# Substitutions in a minibinder against an M67 family peptidase

The target was an M67 family peptidase from a Candidatus Bathyarchaeota archaeon.

Target sequence: MMVKLKGRLFRLLLEEVRRRYPIEACGILFGYVNSDEVRIEVAVFLRNMLESEFMFQIDPEELLKVLIEYEGRGLSHIGFFHSHPRCSKPSTMDLRYMKLWPGSIWVIVSCRESRMEAYRVIDGYLEKATIVIEDDNIV

Starting binder sequence: MIRRLSRRLRRRLRRIRSRIPPEAIRRFAERHRERIDEMSRRYSGIGLTYQEAVVIVLVGLGLFEN

The predicted pose of the binder on its target:
Amino acid sequence: MMVKLKGRLFRLLLEEVRRRYPIEACGILFGYVNSDEVRIEVAVFLRNMLESEFMFQIDPEELLKVLIEYEGRGLSHIGFFHSHPRCSKPSTMDLRYMKLWPGSIWVIVSCRESRMEAYRVIDGYLEKATIVIEDDNIV
Amino acid sequence: MIRRLSRRLRRRLRRIRSRIPPEAIRRFAERHRERIDEMSRRYSGIGLTYQEAVVIVLVGLGLFEN
């Protein structure tokens, strides 16, 4: 599984995650899905209701509004993202949440390492996806 | 501005619901009844069902809030 995004979006995610540090940033990913690849076109940041550096919670009404809005624009809901202060590996709590969304892509951004990694749960197993950052000039 | 729920989103919500034990859904729904009722009423005009509202609240707040 490959997860593709433009360099512009990659930098925007890192910048916004740093801006919200130390509070865990979170949000929703939209774009296009094919059998072997996912293309992230939009990342929508949502307020972390917990204002915590260790956990996040999204207001359900805001979640619903964003899902309706971006699918109404013709984009598919790809999955979620959130940040960790130090590393890009999922926590035990992240894994519980991921299991509710089998096949969804979860991007975890490390503030300290300026890295991101992508994951999904398929048939009960955690799978790491390959992130490909595309040149901003590729259409 | 707010449009009807897409078929793709409805299918995804159904899929999520099917992976959660019914007992856990019932306990979650009782604990968050007021929020689910409010969302269901507010968005019934775009076709949001009560069951779909339960799932949206669940994924936003999470089953594992401590």

Nothing here was measured: all structures and effects on binding are computed predictions.

## Round 1: I2V+S6H+I20E+F64K

The I2V+S6H+I20E+F64K variant was predicted to bind worse, so the starting sequence remained the working design. Binder F64 had rested against target M93, R96 and Y97, whereas lysine only grazed target Q57. Binder V59 lost its backbone hydrogen bond to target Y97, and S6H traded a hydrogen bond to target E71 for one to the G72 backbone. No single substitution could be blamed.

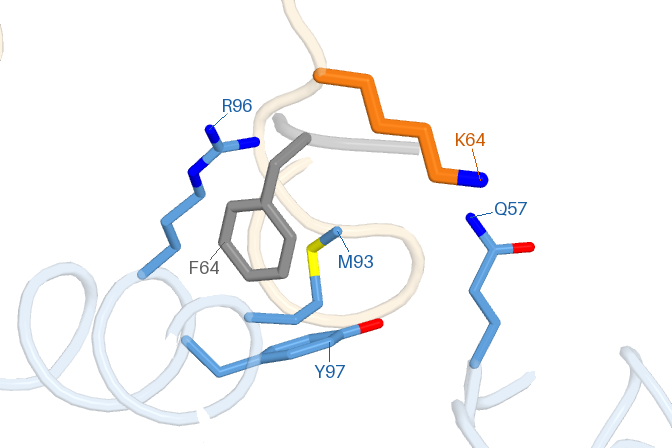
F64K, with the old side chain in gray, the new one in orange and target Q57, M93, R96 and Y97 in blue. Only one of the repeated predictions is pictured each time, with dashes for its possible hydrogen bonds; the text counts only contacts that most of the models share.

## Round 2: L5F+L9F+L48F+E65I

In the prediction, L5F+L9F+L48F+E65I seemed highly unfavorable to binding and was dropped. Binder F5 spread from target I68 onto L67 and E71, and binder F9 from target L67 onto H77 and W101, while binder R8 lost its hydrogen bond to target S76. The wider hydrophobic contact did not explain the setback, though the rings may have been too bulky.

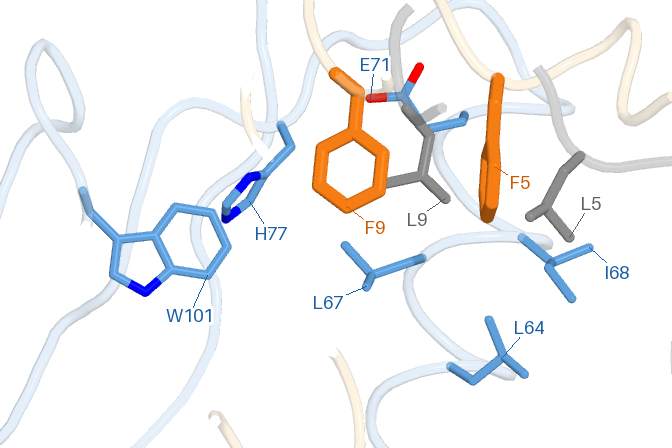
L9F and L5F beside target L67, I68, E71, H77 and W101.

## Round 3: L9H+I16F+G60Y+F64M

Carrying L9H+I16F+G60Y+F64M, the binder was predicted to be far weaker than the working design. It could no longer be placed reliably, so its new contacts were unknown. Binder G60, in helix 3, had hydrogen bonded backbone to backbone with target I58, a close approach that tyrosine might obstruct.

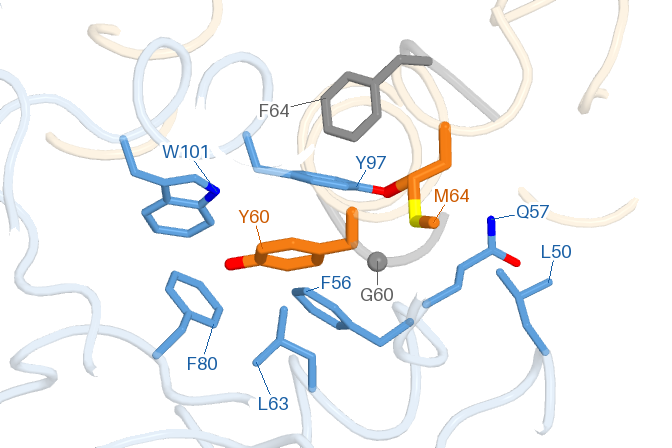
G60Y and F64M with target F56, Q57, L63, F80 and Y97.

## Round 4: M1I+F64D

The M1I+F64D variant brought no predicted gain or loss and was not kept. Binder position 1 stayed off the target, aspartate gave up the packing of binder F64 on target M93, R96 and Y97, and binder R3 gained a salt bridge to target E69. Either the ring was dispensable or the new bridge made up for it.

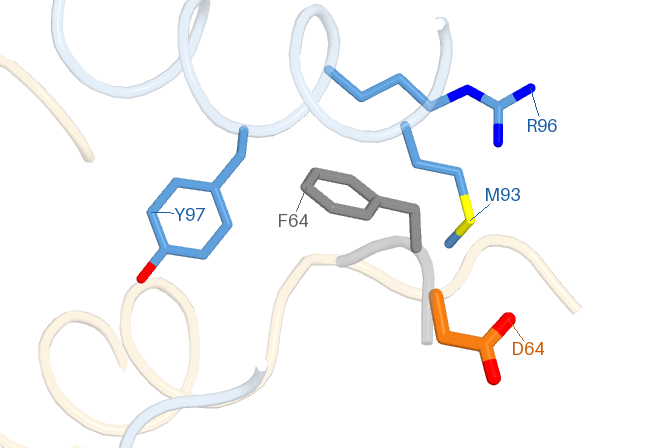
F64D near target M93, R96 and Y97.

## Round 5: L5V+L63F

The pair L5V+L63F seemed favorable to predicted binding and became part of the working design. Both sat in loops: binder V5 eased off target I68, and binder F63 brushed target L100 where leucine had made no lasting contact. Elsewhere, binder R3 gained a salt bridge to target E69 and a hydrogen bond to the G72 backbone, and binder L48 settled on target L64. The benefit may therefore have been indirect.

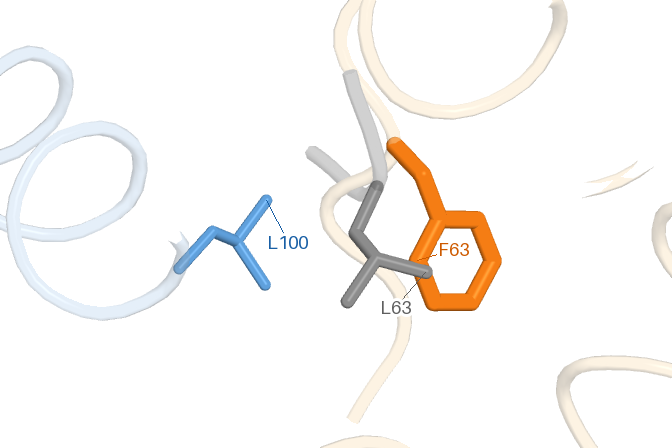
L63F beside target L100.

## Round 6: R42K+Y43G+L48V+I56R

With R42K+Y43G+L48V+I56R, the binder was expected to be much weaker, and the set was discarded. No dependable bound arrangement emerged. Binder Y43 had hydrogen bonded to target E61 and, like binder L48 and I56, covered target L64. Stripping away that cover while bringing a charge to a nonpolar patch plausibly undid the interface.

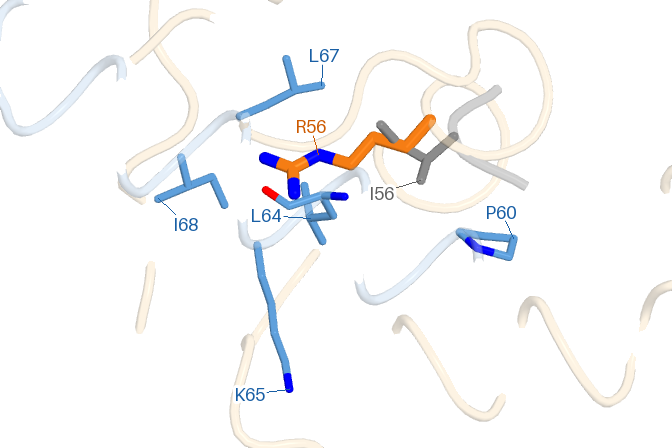
I56R, laid onto the earlier design's pose, with target P60, L64, K65, L67 and I68.

## Round 7: R15L+G60F

The R15L+G60F variant was dropped, with far worse predicted binding. Binder F60 reached target I58, L63, F80 and Y97, but glycine's backbone hydrogen bond to target I58 vanished, as did the bond from binder L61 to target Q57 and a salt bridge from binder R12 to target E71. Binder R15 had only skimmed target P102, making crowding at position 60 the likelier cause.

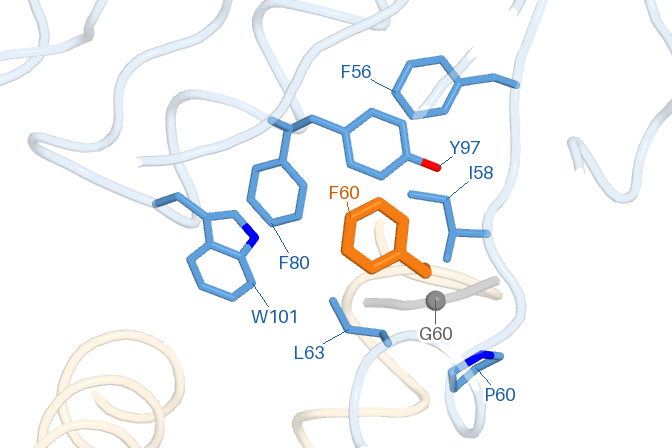
G60F among target I58, P60, L63, F80 and Y97.

## Round 8: R3S+R4M+R8Y+R42M

Placed in the working design, R3S+R4M+R8Y+R42M appeared unfavorable to modelled binding and was left out. It removed the salt bridges from binder R3 and R42 to target E69 and E61, respectively, and the hydrogen bond from binder R8 to target S76. This acidic target helix probably favors positively charged partners, although no arginine was tested alone.

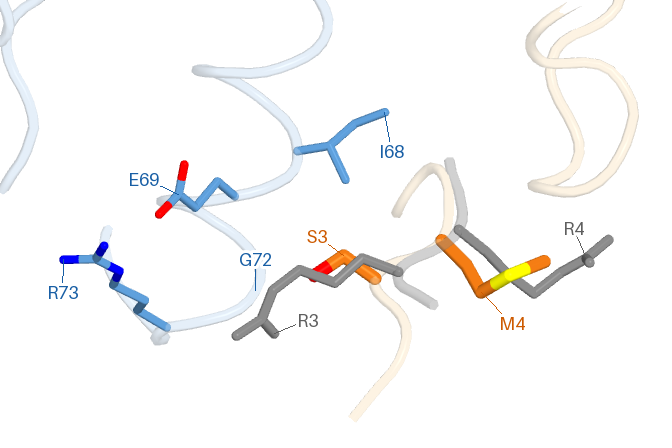
R3S and R4M near target I68, E69, G72 and R73.

## Round 9: R8T+I20F+V57W+G60I

Carrying R8T+I20F+V57W+G60I, the binder was computed to be far weaker and was set aside. Binder F20 and W57 kept their predecessors' partners, target L100 and P60. Binder I60 pressed against target Q57, I58, P60 and L63 without the backbone bond to I58, and binder L61 came away from target Q57 and P60. Bulk at position 60 again seemed to disturb the end of helix 3.

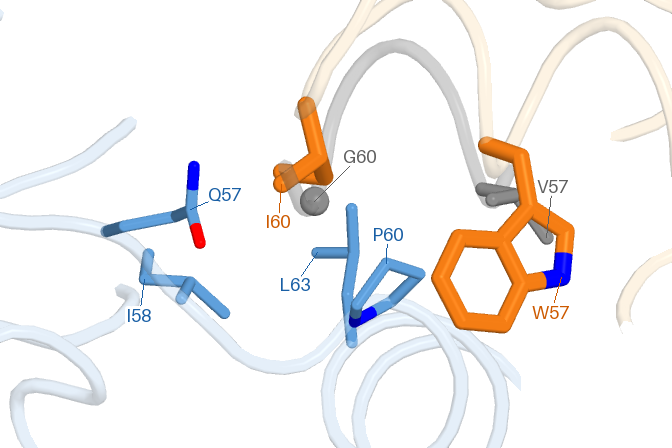
G60I and V57W with target Q57, I58, P60 and L63.

## Round 10: R3Y+R4Q

The R3Y+R4Q variant was predicted to bind about as well as the working design, which stayed unchanged. Binder Y3 lay against target I68, E69 and G72 as arginine had, but made neither the salt bridge nor the hydrogen bond, and binder position 4 remained marginal. Packing alone may have sufficed in this loop.

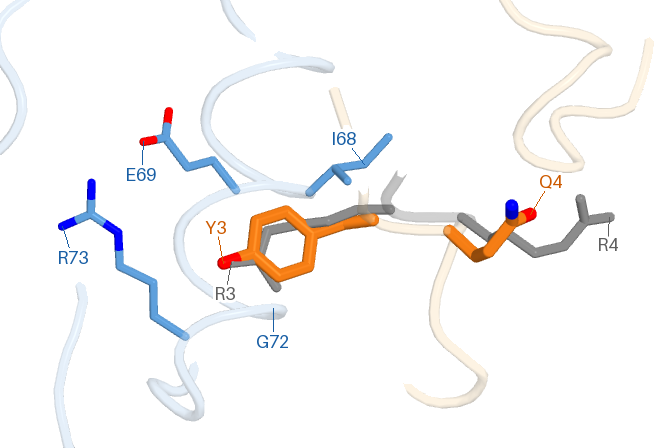
R3Y and R4Q beside target I68, E69, G72 and R73.

## Round 11: V5I+V59A

It seemed that V5I+V59A was inconsequential for predicted binding, and neither substitution was retained. Binder position 5 still only brushed target I68. In helix 3, binder A59 kept valine's contact with target W101 and added a backbone hydrogen bond to target Y97, suggesting that a methyl group was enough there.

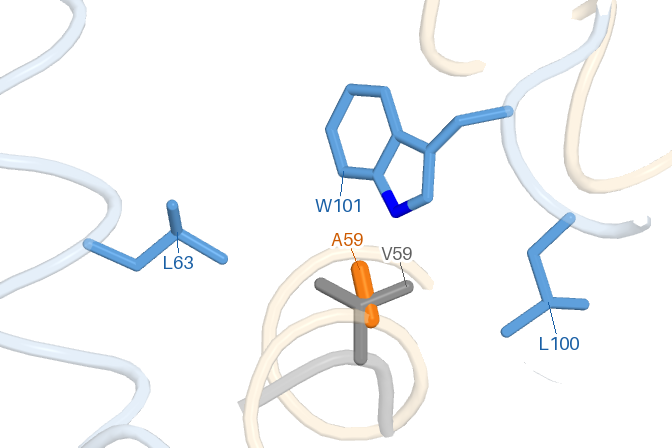
V59A near target L63, L100 and W101.

## Round 12: R3K+R42K

With R3K+R42K, predicted binding was about that of the working design, so the arginines stayed. Binder K3 preserved the salt bridge to target E69 while losing touch with G72, and binder K42 preserved the bridge to target E61. Lysine offers the same charge on a similarly flexible chain, which probably made the exchange easy.

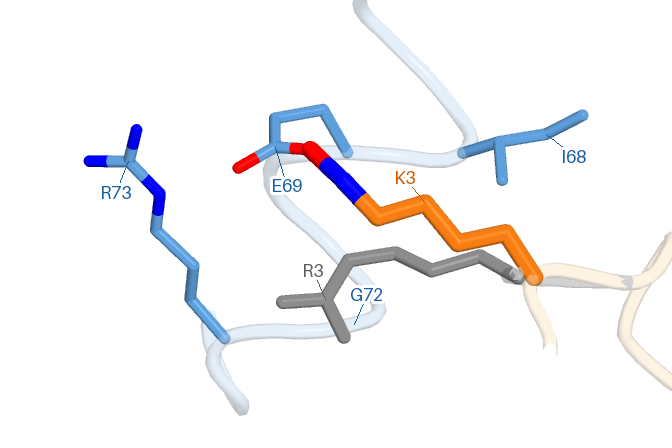
R3K with target I68, E69, G72 and R73.

## Round 13: M1S+M39L+Y43H+I56M

The M1S+M39L+Y43H+I56M variant was a keeper, predicted to bind better, and became the working design. In helix 2, binder H43 held tyrosine's hydrogen bond to target E61 with a smaller ring, while binder L39 touched target E61 but no longer P60 or L64. In helix 3, binder M56 lay on target L63 and L64 instead of P60 and L64, and binder L58 gained contact with target L100. Binder S1 stayed clear of the target. Flexible methionine may have helped helix 3 settle, but the credit belonged to the whole set.

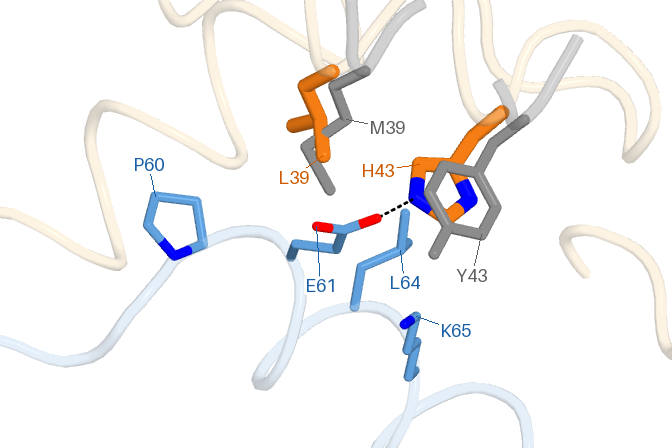
Y43H and M39L beside target P60, E61, L64 and K65.

## Round 14: L9W+R42H+H43N+V59L

Once in the working design, L9W+R42H+H43N+V59L looked strongly unfavorable to computed binding and was reverted. The binder's position became too uncertain to read contacts. Binder L9 had lightly touched target L64, L67, I68 and E71, where tryptophan may not fit. Replacing binder R42 and H43 also put the polar bonds to target E61 at risk.

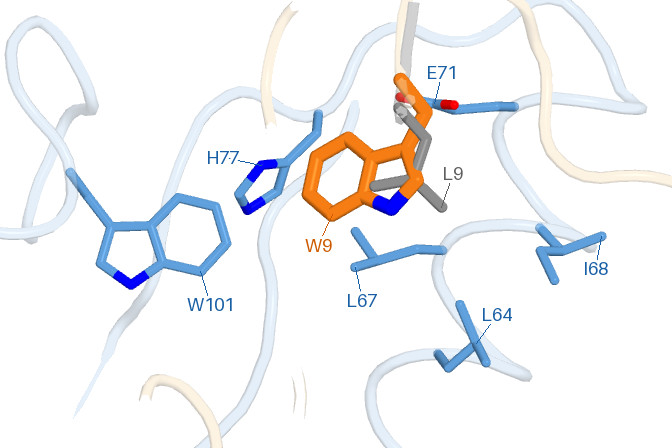
L9W among target L64, L67, I68, E71, H77 and W101.

## Round 15: V5F+R8K+R12N+R42F

Carrying V5F+R8K+R12N+R42F, the binder was predicted to be much weaker and was not pursued. Binder R12, in helix 1, had hydrogen bonded to target H77 and lain against H77 and W101, and the shorter asparagine held neither. Binder F42 touched target E61 but could not pair with its charge, while binder R3 left target G72 and binder L48 left target L64. These losses apparently outweighed gains such as binder K8 bonding to target S76.

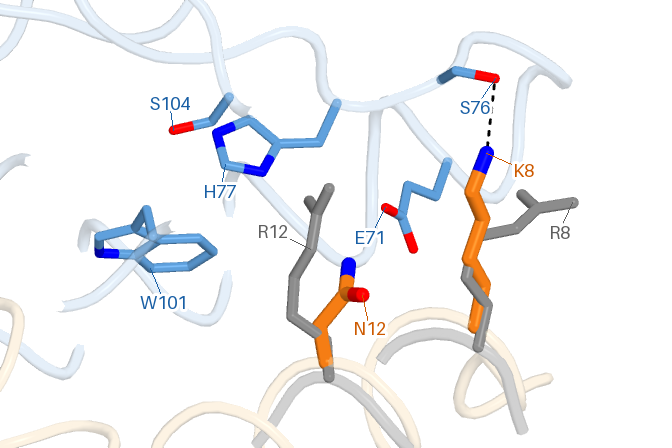
R12N and R8K with target E71, S76, H77, W101 and S104.

## Round 16: R4M+R12K+R19Q+F63N

The R4M+R12K+R19Q+F63N variant neither gained nor lost in predicted binding and was not adopted. Binder K12 still reached target H77 and W101, consistent with a preference for a long basic side chain, and binder Q19 stayed on target P102. Contacts from binder position 63 to target L100 and from binder F64 to target Y97 disappeared at no evident net cost.

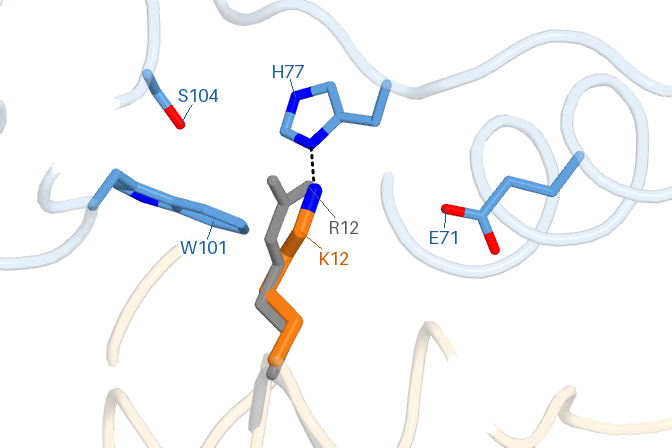
R12K near target E71, H77, W101 and S104.

## Round 17: R35T+G60A

The pair R35T+G60A seemed to matter little to modelled binding, and the working design stood. Binder position 35 remained peripheral. Binder A60 kept the backbone hydrogen bond to target I58 and nestled against I58 and P60. Unlike phenylalanine or isoleucine, alanine was apparently small enough to let the backbones meet.

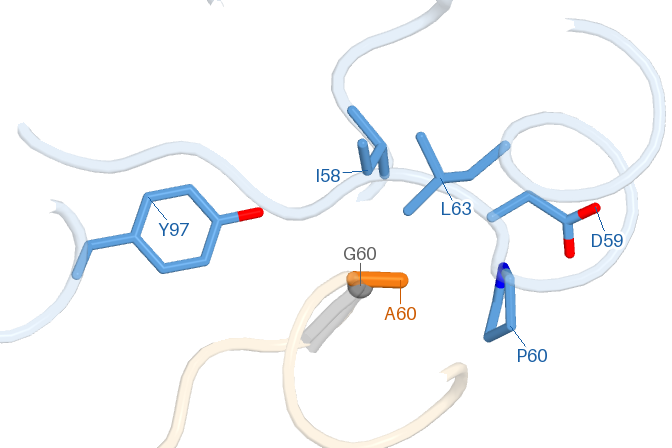
G60A beside target I58, D59, P60, L63 and Y97.

## Round 18: R4Y+I16Y+G62V+N66D

With R4Y+I16Y+G62V+N66D, the binder was expected to be far weaker and was dropped. Binder Y16 added target L100 to isoleucine's contact with W101, binder V62 met target F56 and Q57 instead of grazing Y97, and binder D66 lost a faint contact with target R96. These changes did not explain the result, though the loop after helix 3 may have needed glycine's flexibility.

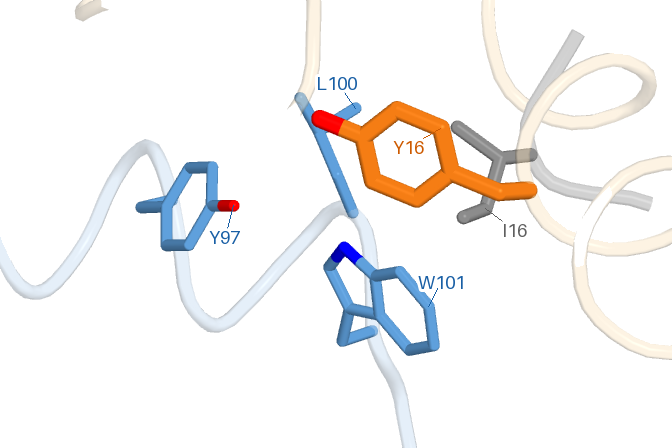
I16Y with target Y97, L100 and W101.

## Round 19: R35T+R42K

The R35T+R42K variant showed no predicted gain or loss and was not carried forward. Binder T35 gave up only glancing contacts with target M49, D59 and P60, and binder K42 again maintained the salt bridge to target E61.

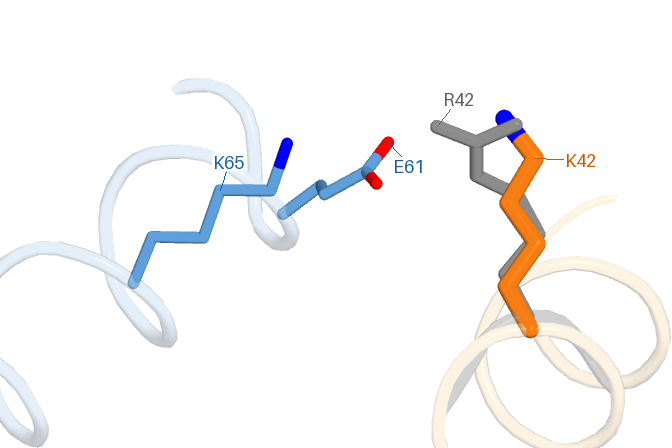
R42K beside target E61 and K65.

## Final design: M1S+L5V+M39L+Y43H+I56M+L63F

The best design combined the substitutions of rounds 5 and 13. It was predicted to bind better than the start, with a confidently modelled interface.

Final binder sequence: SIRRVSRRLRRRLRRIRSRIPPEAIRRFAERHRERIDELSRRHSGIGLTYQEAVVMVLVGLGFFEN

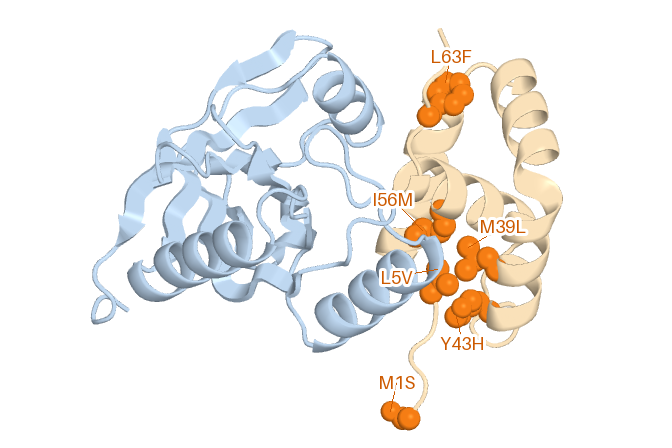
The whole final complex, with the target in pale blue, the binder in pale orange and side chains that differ from the start as orange spheres.

## What the predictions favored

The predictions favored a close fit between helix 3 and target Q57 to P60. That meant glycine or alanine at binder position 60, preserving the backbone bond to target I58, with binder V57 and L61 on target P60. Nonpolar side chains of moderate size suited the neighboring surface: binder L48 and M56 on target L64, and binder I16, L58 and V59 around target L100 and W101.

Among polar contacts, the favored designs had arginine or lysine at binder position 12, facing target H77 and W101, and at position 42, facing target E61. A hydrogen bonding ring at binder position 43, histidine in the best design, also engaged target E61. Binder position 3 accepted arginine, lysine or tyrosine against target I68 and E69, and binder positions 1, 4, 19, 35, 63 and 64 each tolerated some change.

The predictions disfavored sets that put bulk at binder position 60, placed aromatic rings at 5, 9 or 16, introduced a charge at 56, replaced G62 with valine or removed the positive charge at 12 or 42. All of these came with other substitutions, so individual blame remained an inference. Larger side chains often touched more of the target while predicted binding fell.